# Substitutions in an antibody Fv against the potato virus X TGBp1 helicase domain

The starting design was an antibody Fv modelled against helices and adjoining loops and strands in the C-terminal helicase domain of TGBp1, a movement and silencing protein of potato virus X. No binder described here was made or assayed; all structures and binding effects are predictions.

Target sequence: ETSFRVPRKVADLIAGCGFDFETNSQEEGHLEITGIFKGPLLGKVIAIDEESETTLSRHGVEFVKPCQVTGLELKVVTIVSAAPIEEIGQSTAFYNAITRSKGLTYVRAGT

Starting design: VH: QVQLQESGPGLVKPSETLSLTCTVSGFSVSDHNLHWVRQAPGKGLEWLGVIYRSGRINYNTPFTSRLTISVDTSKNQFSLKLSSVTAADTAVYYCARSRLIAFDHWGQGTLVTVSS VL: EIVLTQSPDFQSVTPKEKVTITCRASQSASFLLHWYQQKPDQSPKLLIKHNSQLASGIPSRFSGSGSGTDFTLTINSLEAEDAATYYCQQFNRRQWTFGQGTKLEIK

Here is the predicted structure of the unmutated complex.
Amino acid sequence: ETSFRVPRKVADLIAGCGFDFETNSQEEGHLEITGIFKGPLLGKVIAIDEESETTLSRHGVEFVKPCQVTGLELKVVTIVSAAPIEEIGQSTAFYNAITRSKGLTYVRAGT
Amino acid sequence: QVQLQESGPGLVKPSETLSLTCTVSGFSVSDHNLHWVRQAPGKGLEWLGVIYRSGRINYNTPFTSRLTISVDTSKNQFSLKLSSVTAADTAVYYCARSRLIAFDHWGQGTLVTVSS
Amino acid sequence: EIVLTQSPDFQSVTPKEKVTITCRASQSASFLLHWYQQKPDQSPKLLIKHNSQLASGIPSRFSGSGSGTDFTLTINSLEAEDAATYYCQQFNRRQWTFGQGTKLEIK
Repeated sequence: ETSFRVPRKVADLIAGCGFDFETNSQEEGHLEITGIFKGPLLGKVIAIDEESETTLSRHGVEFVKPCQVTGLELKVVTIVSAAPIEEIGQSTAFYNAITRSKGLTYVRAGT
Repeated sequence: QVQLQESGPGLVKPSETLSLTCTVSGFSVSDHNLHWVRQAPGKGLEWLGVIYRSGRINYNTPFTSRLTISVDTSKNQFSLKLSSVTAADTAVYYCARSRLIAFDHWGQGTLVTVSS
Repeated sequence: EIVLTQSPDFQSVTPKEKVTITCRASQSASFLLHWYQQKPDQSPKLLIKHNSQLASGIPSRFSGSGSGTDFTLTINSLEAEDAATYYCQQFNRRQWTFGQGTKLEIK
């Protein structure tokens, strides 16, 4: 897959996860990966598993699922998962969520 | 249970091709990213290249003309060939796995000496 | 082309003391840094992942910190078994890059 909008840092992460993905974008973008609640939840908050949906609901945080942002381009996105980042990298939900980004990208994952 | 094991000749003559195989157990070679890393005696670690679980291959830039990485899914193995070797290619060669970026499992390493 | 420069190259250390090793990236384009421990005649072992997370089975006396270009590995109370060479590692623009290593020896 080849993109012209996904920032290079995000494309590099996706490739490092083992997806067949490239970008023609020259924009580096911003990418920050931390544990759940170890950083702000900025922009569009996307929960990629049921446990993260439950956790966000209990803390009163608004979120969407990946299916609700299909085809959109998002300037700022935060992806939330209860799973460790190493396991997220195998996930189609993660791929679909993070490829919506064209700017600032935040990943909040389990440890 | 996850294991990686390097195998191949320990001695290679200058100008010839260094050939190594990594046998993997506890997971399929098609499930994760697989790497070759080497370490010259008394020196640091040097990444050589990766075969991604997608089948895509990427090499460390100085090695692009000499290095070939391949996979044999039926044997659960992946391999390295380094052509036109010199004494500078004498090193311990490791295979390693990454699920993301960090190398979470390493083989025990095999020393390859390039000598006439 | 990211270069990782570790400091110091070598340090003679005393058990029970606090030891700090630094890793500096030549560019701020990197976002995750990992640390490995390699004892003599052994394979490297993942020690710290993602800047600050302990890998499985690693004692709590090890910690990692830092962001941007400056990263630190700390051993809060050195044990004799910690004598080893330590490497930092990053991934940027599809290249895996290691620092040159820091060797710790016991006084």

HC and LC mark heavy- and light-chain residues, and unprefixed residues belong to the target. Numbering is sequential along each chain.

HC N33, HC Y52 and HC R53 lay along A15 to G18, while HC R56 formed salt bridges with D20 and E22. HC L100 rested against C17 and I85, LC F31 against L31, and LC L32 against I33. LC K49 and LC H50 engaged E86, LC R93 paired with E28, and LC F91 and LC R94 met D12.

## 1. HC I101G

HC I101, in CDR-H3, had no persistent target contact. For the glycine mutant, predicted binding deteriorated sharply, and the starting design remained the incumbent. The mutant could not be placed reliably on the target. Direct contacts did not explain the loss, but the isoleucine side chain may have supported the shape of its loop.

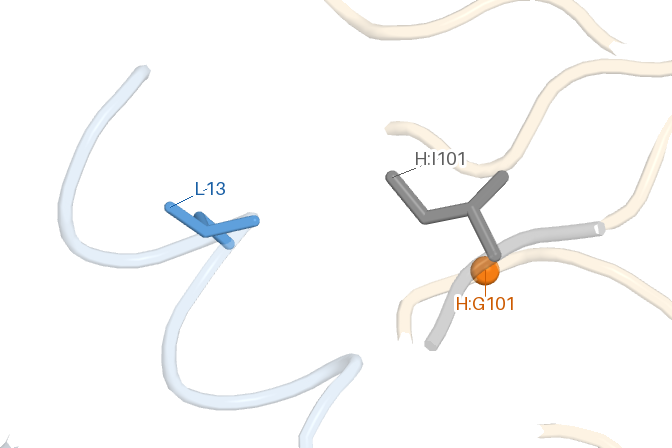
HC I101G near target L13, with the old side chain gray, the new one orange and target residues blue. Throughout, dashed lines are the polar contacts of just the one model drawn; the text goes by what most predictions agree on, which may be fewer bonds.

## 2. LC F91R

LC F91, in CDR-L3, lay against D12. Following its substitution with arginine, the binder was predicted to bind far less tightly than the incumbent. No dependable binding arrangement emerged. Although arginine could in principle pair with aspartate, this site probably needed the packing of an uncharged ring.

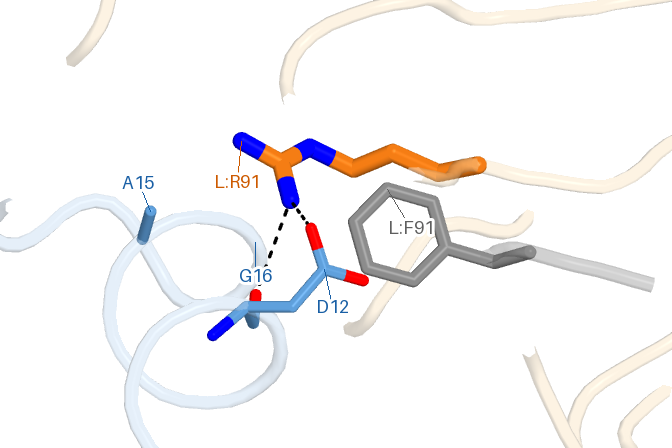
LC F91R with target D12, A15 and G16.

## 3. LC H50K

LC H50, in CDR-L2, touched I85 and E86 and hydrogen-bonded to the latter. There was reason to expect that lysine made binding weaker, and it was not retained. LC K50 formed a salt bridge with E86 but gave up the ring's packing, while LC K49 lost its own bridge to E86. The adjacent lysines may have competed for the same carboxylate.

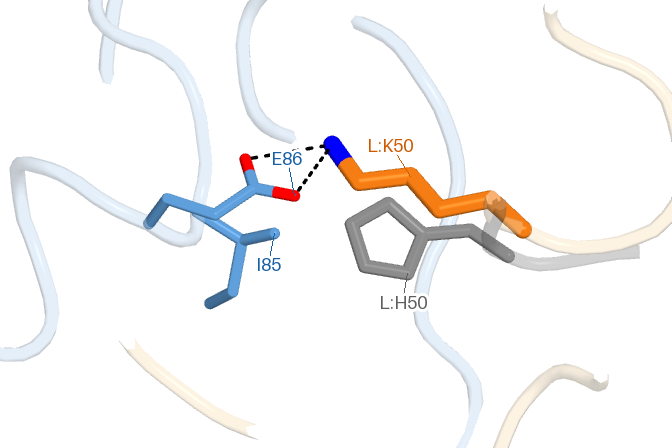
LC H50K with target I85 and E86.

## 4. HC D31N, HC S98L and LC R93N

HC D31 (CDR-H1) grazed Q90, and HC S98 (CDR-H3) had no stable contact. LC R93 (CDR-L3) paired with E28, hydrogen-bonded through its backbone to D12 and sat near the like-charged R8. For this mutant, binding probably deteriorated greatly, and the incumbent stood. The complex could not be modelled with confidence. Removing the E28 salt bridge was a plausible cause, but the substitutions could not be judged separately.

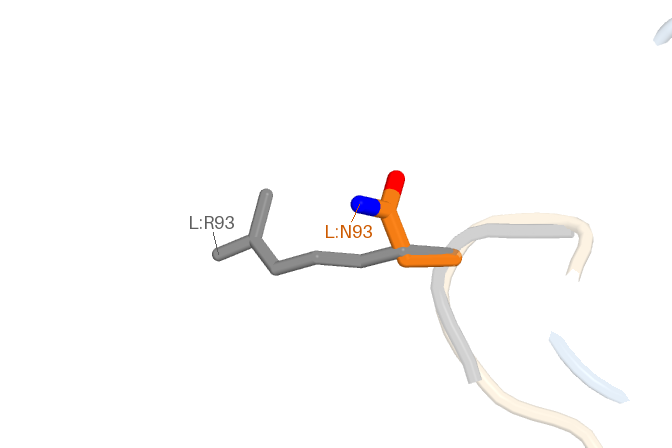
LC R93N, with the old binder superimposed on the new pose.

## 5. LC S30E

LC S30, in CDR-L1, made no lasting contact with the target. Following its substitution with glutamate, the binder was predicted to bind more tightly and became the incumbent. LC E30 formed a salt bridge with R8 and leaned against K9, while LC R94 gained a hydrogen bond to the A11 backbone. Reaching this basic part of the helix apparently outweighed the nearness of the acidic D12 and E28.

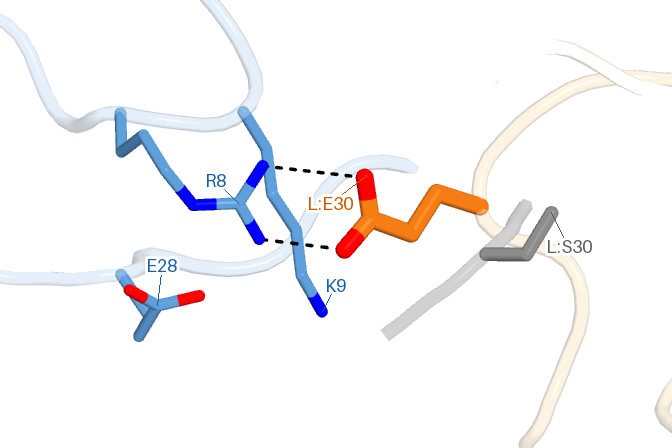
LC S30E with target R8, K9 and E28.

## 6. LC R93N

In the new incumbent, LC R93 lay against R8 despite their like charges and paired with E28. Asparagine was expected to make binding weaker and was not kept. LC N93 only brushed D12. The E28 salt bridge and the long side chain's packing seemed to be worth more than any relief from repulsion by R8.

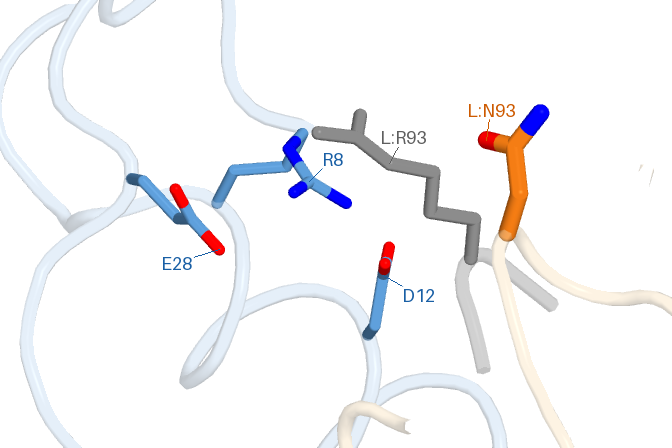
LC R93N with target R8, D12 and E28.

## 7. HC I101A

HC I101 still lacked a consistent target contact. For the alanine mutant, binding probably deteriorated severely, so isoleucine stayed. No reliable pose was found. Because alanine fared as glycine had, backbone flexibility alone was an unlikely cause, and the bulk of isoleucine may have braced CDR-H3.

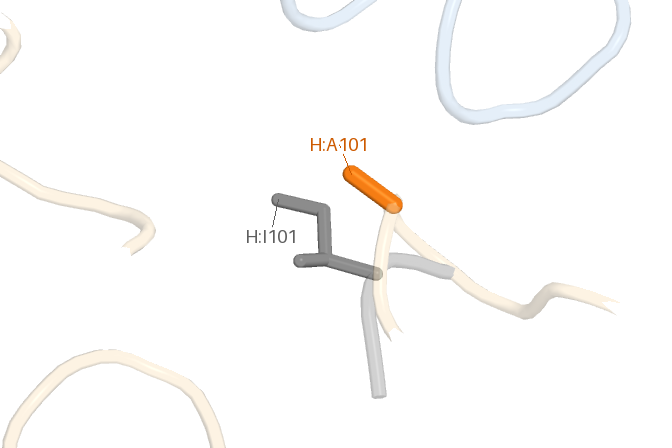
Close-up of HC I101A.

## 8. LC L32W, LC Q53S and LC R94W

LC L32 (CDR-L1) touched I33, and LC Q53 (CDR-L2) skimmed G110 and T111. LC R94 (CDR-L3) hydrogen-bonded to the A11 and F21 backbones, lay against D12 and A15, and formed salt bridges with D12 and E22. Following these substitutions, the binder was predicted to bind much less tightly, and none was carried forward. Its position on the target became uncertain. Tryptophan could not have reproduced the arginine's polar network, although crowding at LC position 32 or the serine may also have contributed.

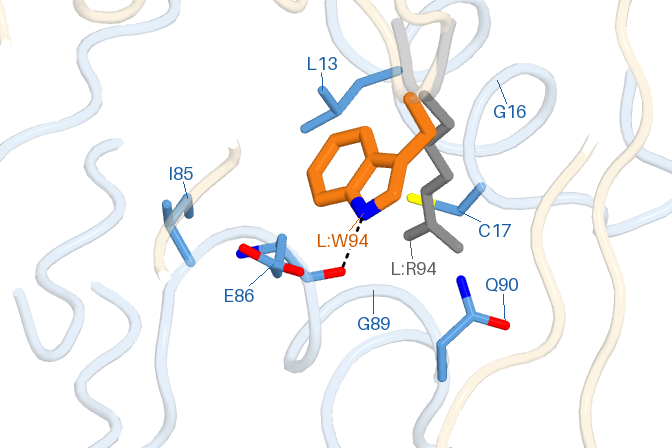
LC R94W, with the old binder superimposed on the new pose and target L13, G16, C17, I85, E86, G89 and Q90 drawn.

## 9. HC N33I

HC N33, in CDR-H1, hydrogen-bonded to the G16 backbone. There was reason to expect that isoleucine made binding neither appreciably stronger nor weaker, and the incumbent was kept. HC I33 settled against C17 and G18, while CDR-H2 lost packing with A15, D20 and E22. The new nonpolar contact appeared roughly to repay what was given up.

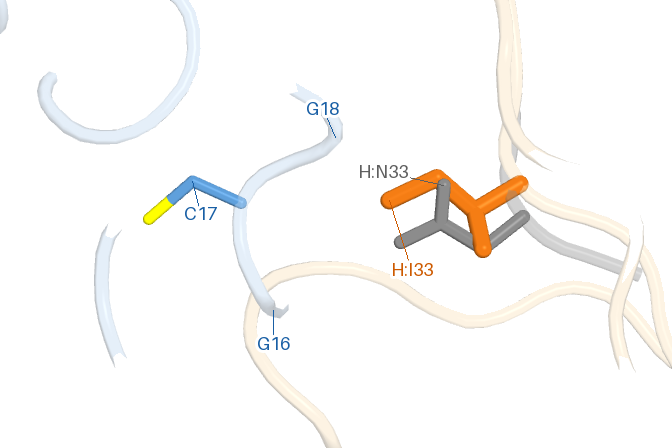
HC N33I with target G16, C17 and G18.

## 10. HC L100I, LC F31Y and LC L32F

HC L100 (CDR-H3) contacted C17, I85 and E86. In CDR-L1, LC F31 touched D12, L13 and L31, and LC L32 touched I33. For this mutant, binding probably improved slightly, and all three substitutions entered the incumbent.

HC I100 and LC F32 kept their predecessors' partners. LC Y31 remained against L13 and L31 and added a hydrogen bond to the K9 backbone, while LC E30 no longer sat close to D12. Preserved hydrophobic packing with an added polar contact may explain the small gain, but no single substitution could be credited.

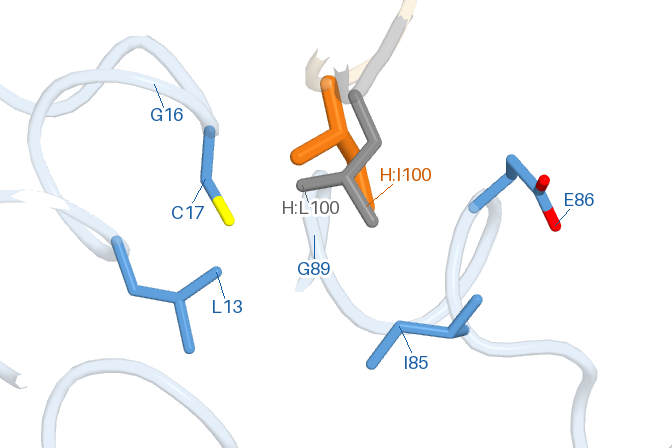
HC L100I with target L13, G16, C17, I85, E86 and G89.

## 11. LC H50Y

LC H50 now touched and hydrogen-bonded to E86. Following its substitution with tyrosine, the binder was predicted to bind about as tightly as the incumbent, which stayed in place. LC Y50 preserved both interactions and reached I85, although LC Y31 lost its bond to K9. Taken with the lysine mutant, this suggested that a hydrogen-bonding ring suited the site better than a flexible cation.

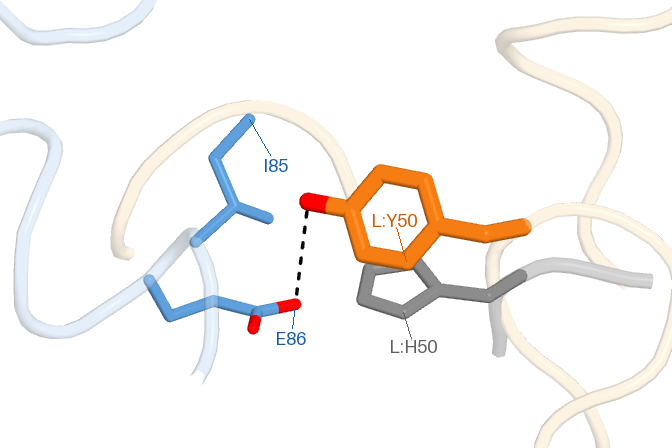
LC H50Y with target I85 and E86.

## 12. LC N92S

LC N92, in CDR-L3, had no regular partner on the target. There was reason to expect that serine made binding weaker, so asparagine was retained. LC S92 gained a hydrogen bond to R8, while CDR-H2 contacts shifted, with packing lost at G16, G18 and D20. The local gain did not explain the result; asparagine may have helped to shape CDR-L3.

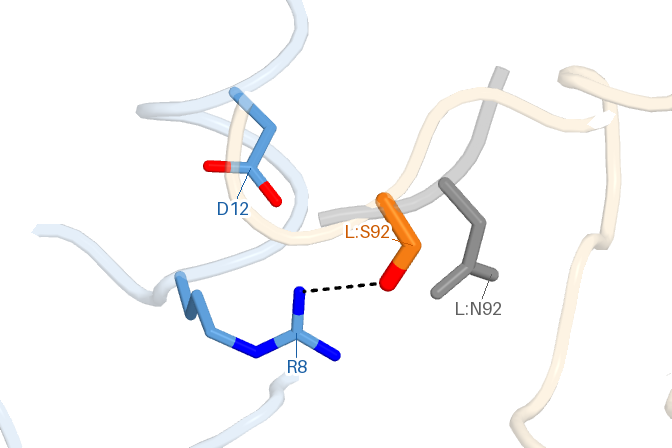
LC N92S with target R8 and D12.

## 13. HC I100V, LC A29G and LC R93N

HC I100 lay against C17, I85 and E86, LC A29 (CDR-L1) had no sustained contact, and LC R93 touched R8 and paired with E28. For this mutant, binding probably deteriorated, and the incumbent was unchanged. HC V100 kept C17 and E86 but not I85, and neither LC G29 nor LC N93 held a target contact. Given mutant 6, loss of the arginine was a likely contributor.

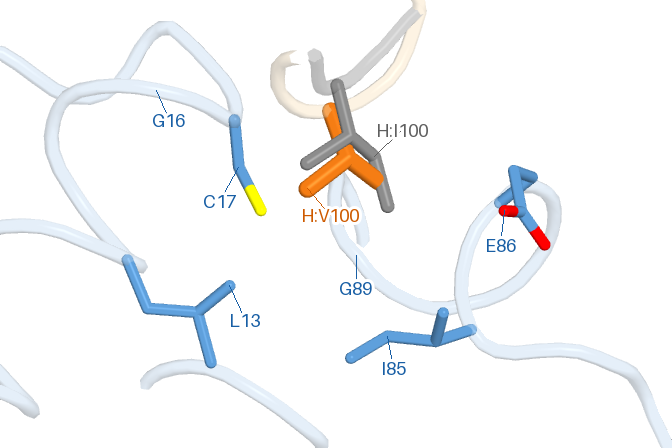
HC I100V with target L13, G16, C17, I85, E86 and G89.

## 14. LC R93N

LC R93, still beside R8 and bridged to E28, was here replaced alone. Following this substitution, the binder was predicted to bind far less tightly, and arginine stayed. No well-defined complex was obtained. The penalty exceeded that in mutant 6, so its size seemed to depend on the surrounding sequence, but both results pointed to a need for the E28 salt bridge.

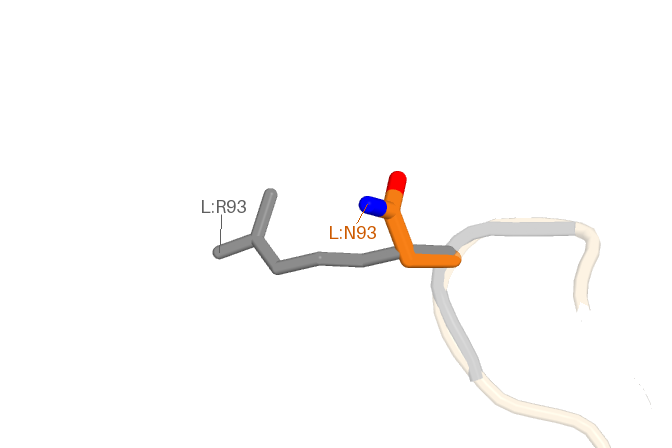
LC R93N, with the old binder overlaid on the new pose.

## 15. HC I100V

HC I100, in contact with C17, I85 and E86, was shortened to valine with no other change. There was reason to expect that this made binding stronger, and the mutant became the incumbent. HC V100 rested against C17 and E86 and no longer reached I85. These contacts did not explain the gain, though a smaller branched side chain may have let the loop seat more comfortably. The result implicated the light-chain substitutions in the decline of mutant 13.

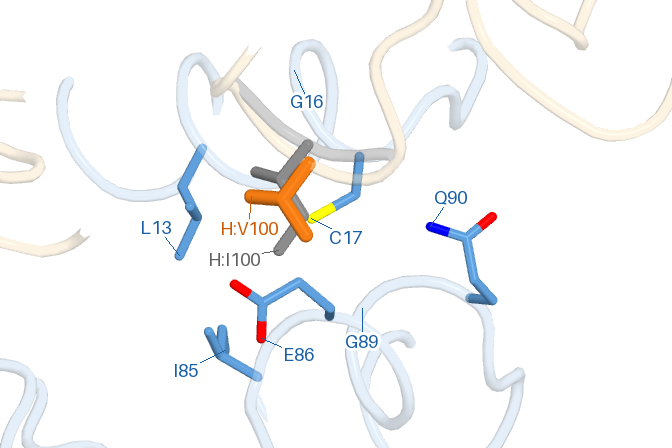
HC I100V with target L13, G16, C17, I85, E86, G89 and Q90.

## The final design and the target's preferences

Mutant 15 was the best design overall, carrying HC L100V, LC S30E, LC F31Y and LC L32F relative to the start. Its predicted binding was far better than that of the starting design, and its interface was modelled with confidence.

Final design: VH: QVQLQESGPGLVKPSETLSLTCTVSGFSVSDHNLHWVRQAPGKGLEWLGVIYRSGRINYNTPFTSRLTISVDTSKNQFSLKLSSVTAADTAVYYCARSRVIAFDHWGQGTLVTVSS VL: EIVLTQSPDFQSVTPKEKVTITCRASQSAEYFLHWYQQKPDQSPKLLIKHNSQLASGIPSRFSGSGSGTDFTLTINSLEAEDAATYYCQQFNRRQWTFGQGTKLEIK

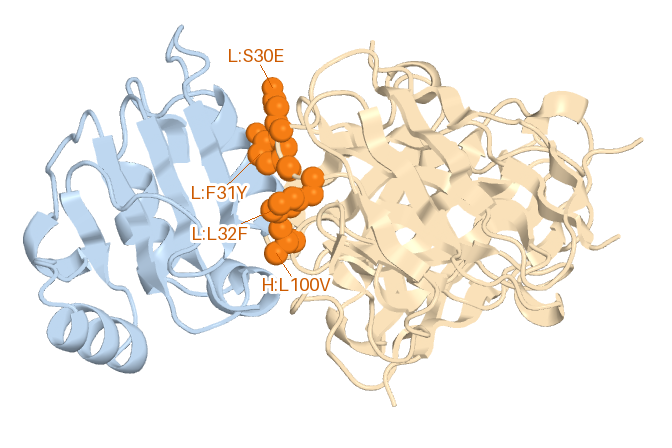
The final complex, with the target pale blue, the binder pale orange and side chains that differ from the start as orange spheres.

The predictions favored basic side chains facing the target's acidic groups: HC R56 at D20 and E22, LC K49 at E86, LC R94 at D12 and LC R93 at E28. Of these, only LC R93 was varied alone. Opposite the basic R8 and K9, they favored glutamate at LC position 30.

For packing, they favored a compact valine at HC position 100 against C17 and E86, and phenylalanine at LC position 91 against D12. Aromatic rings at LC positions 31 and 32 suited L13, L31 and I33, although their benefit was not isolated. Histidine or tyrosine served at LC position 50, and asparagine or isoleucine at HC position 33.

The predictions disfavored replacing LC R93 with asparagine and introducing basic side chains at LC positions 50 or 91, despite the acidic residues nearby. They also disfavored shrinking HC I101 or LC N92, which appeared to matter even without steady contact with the target.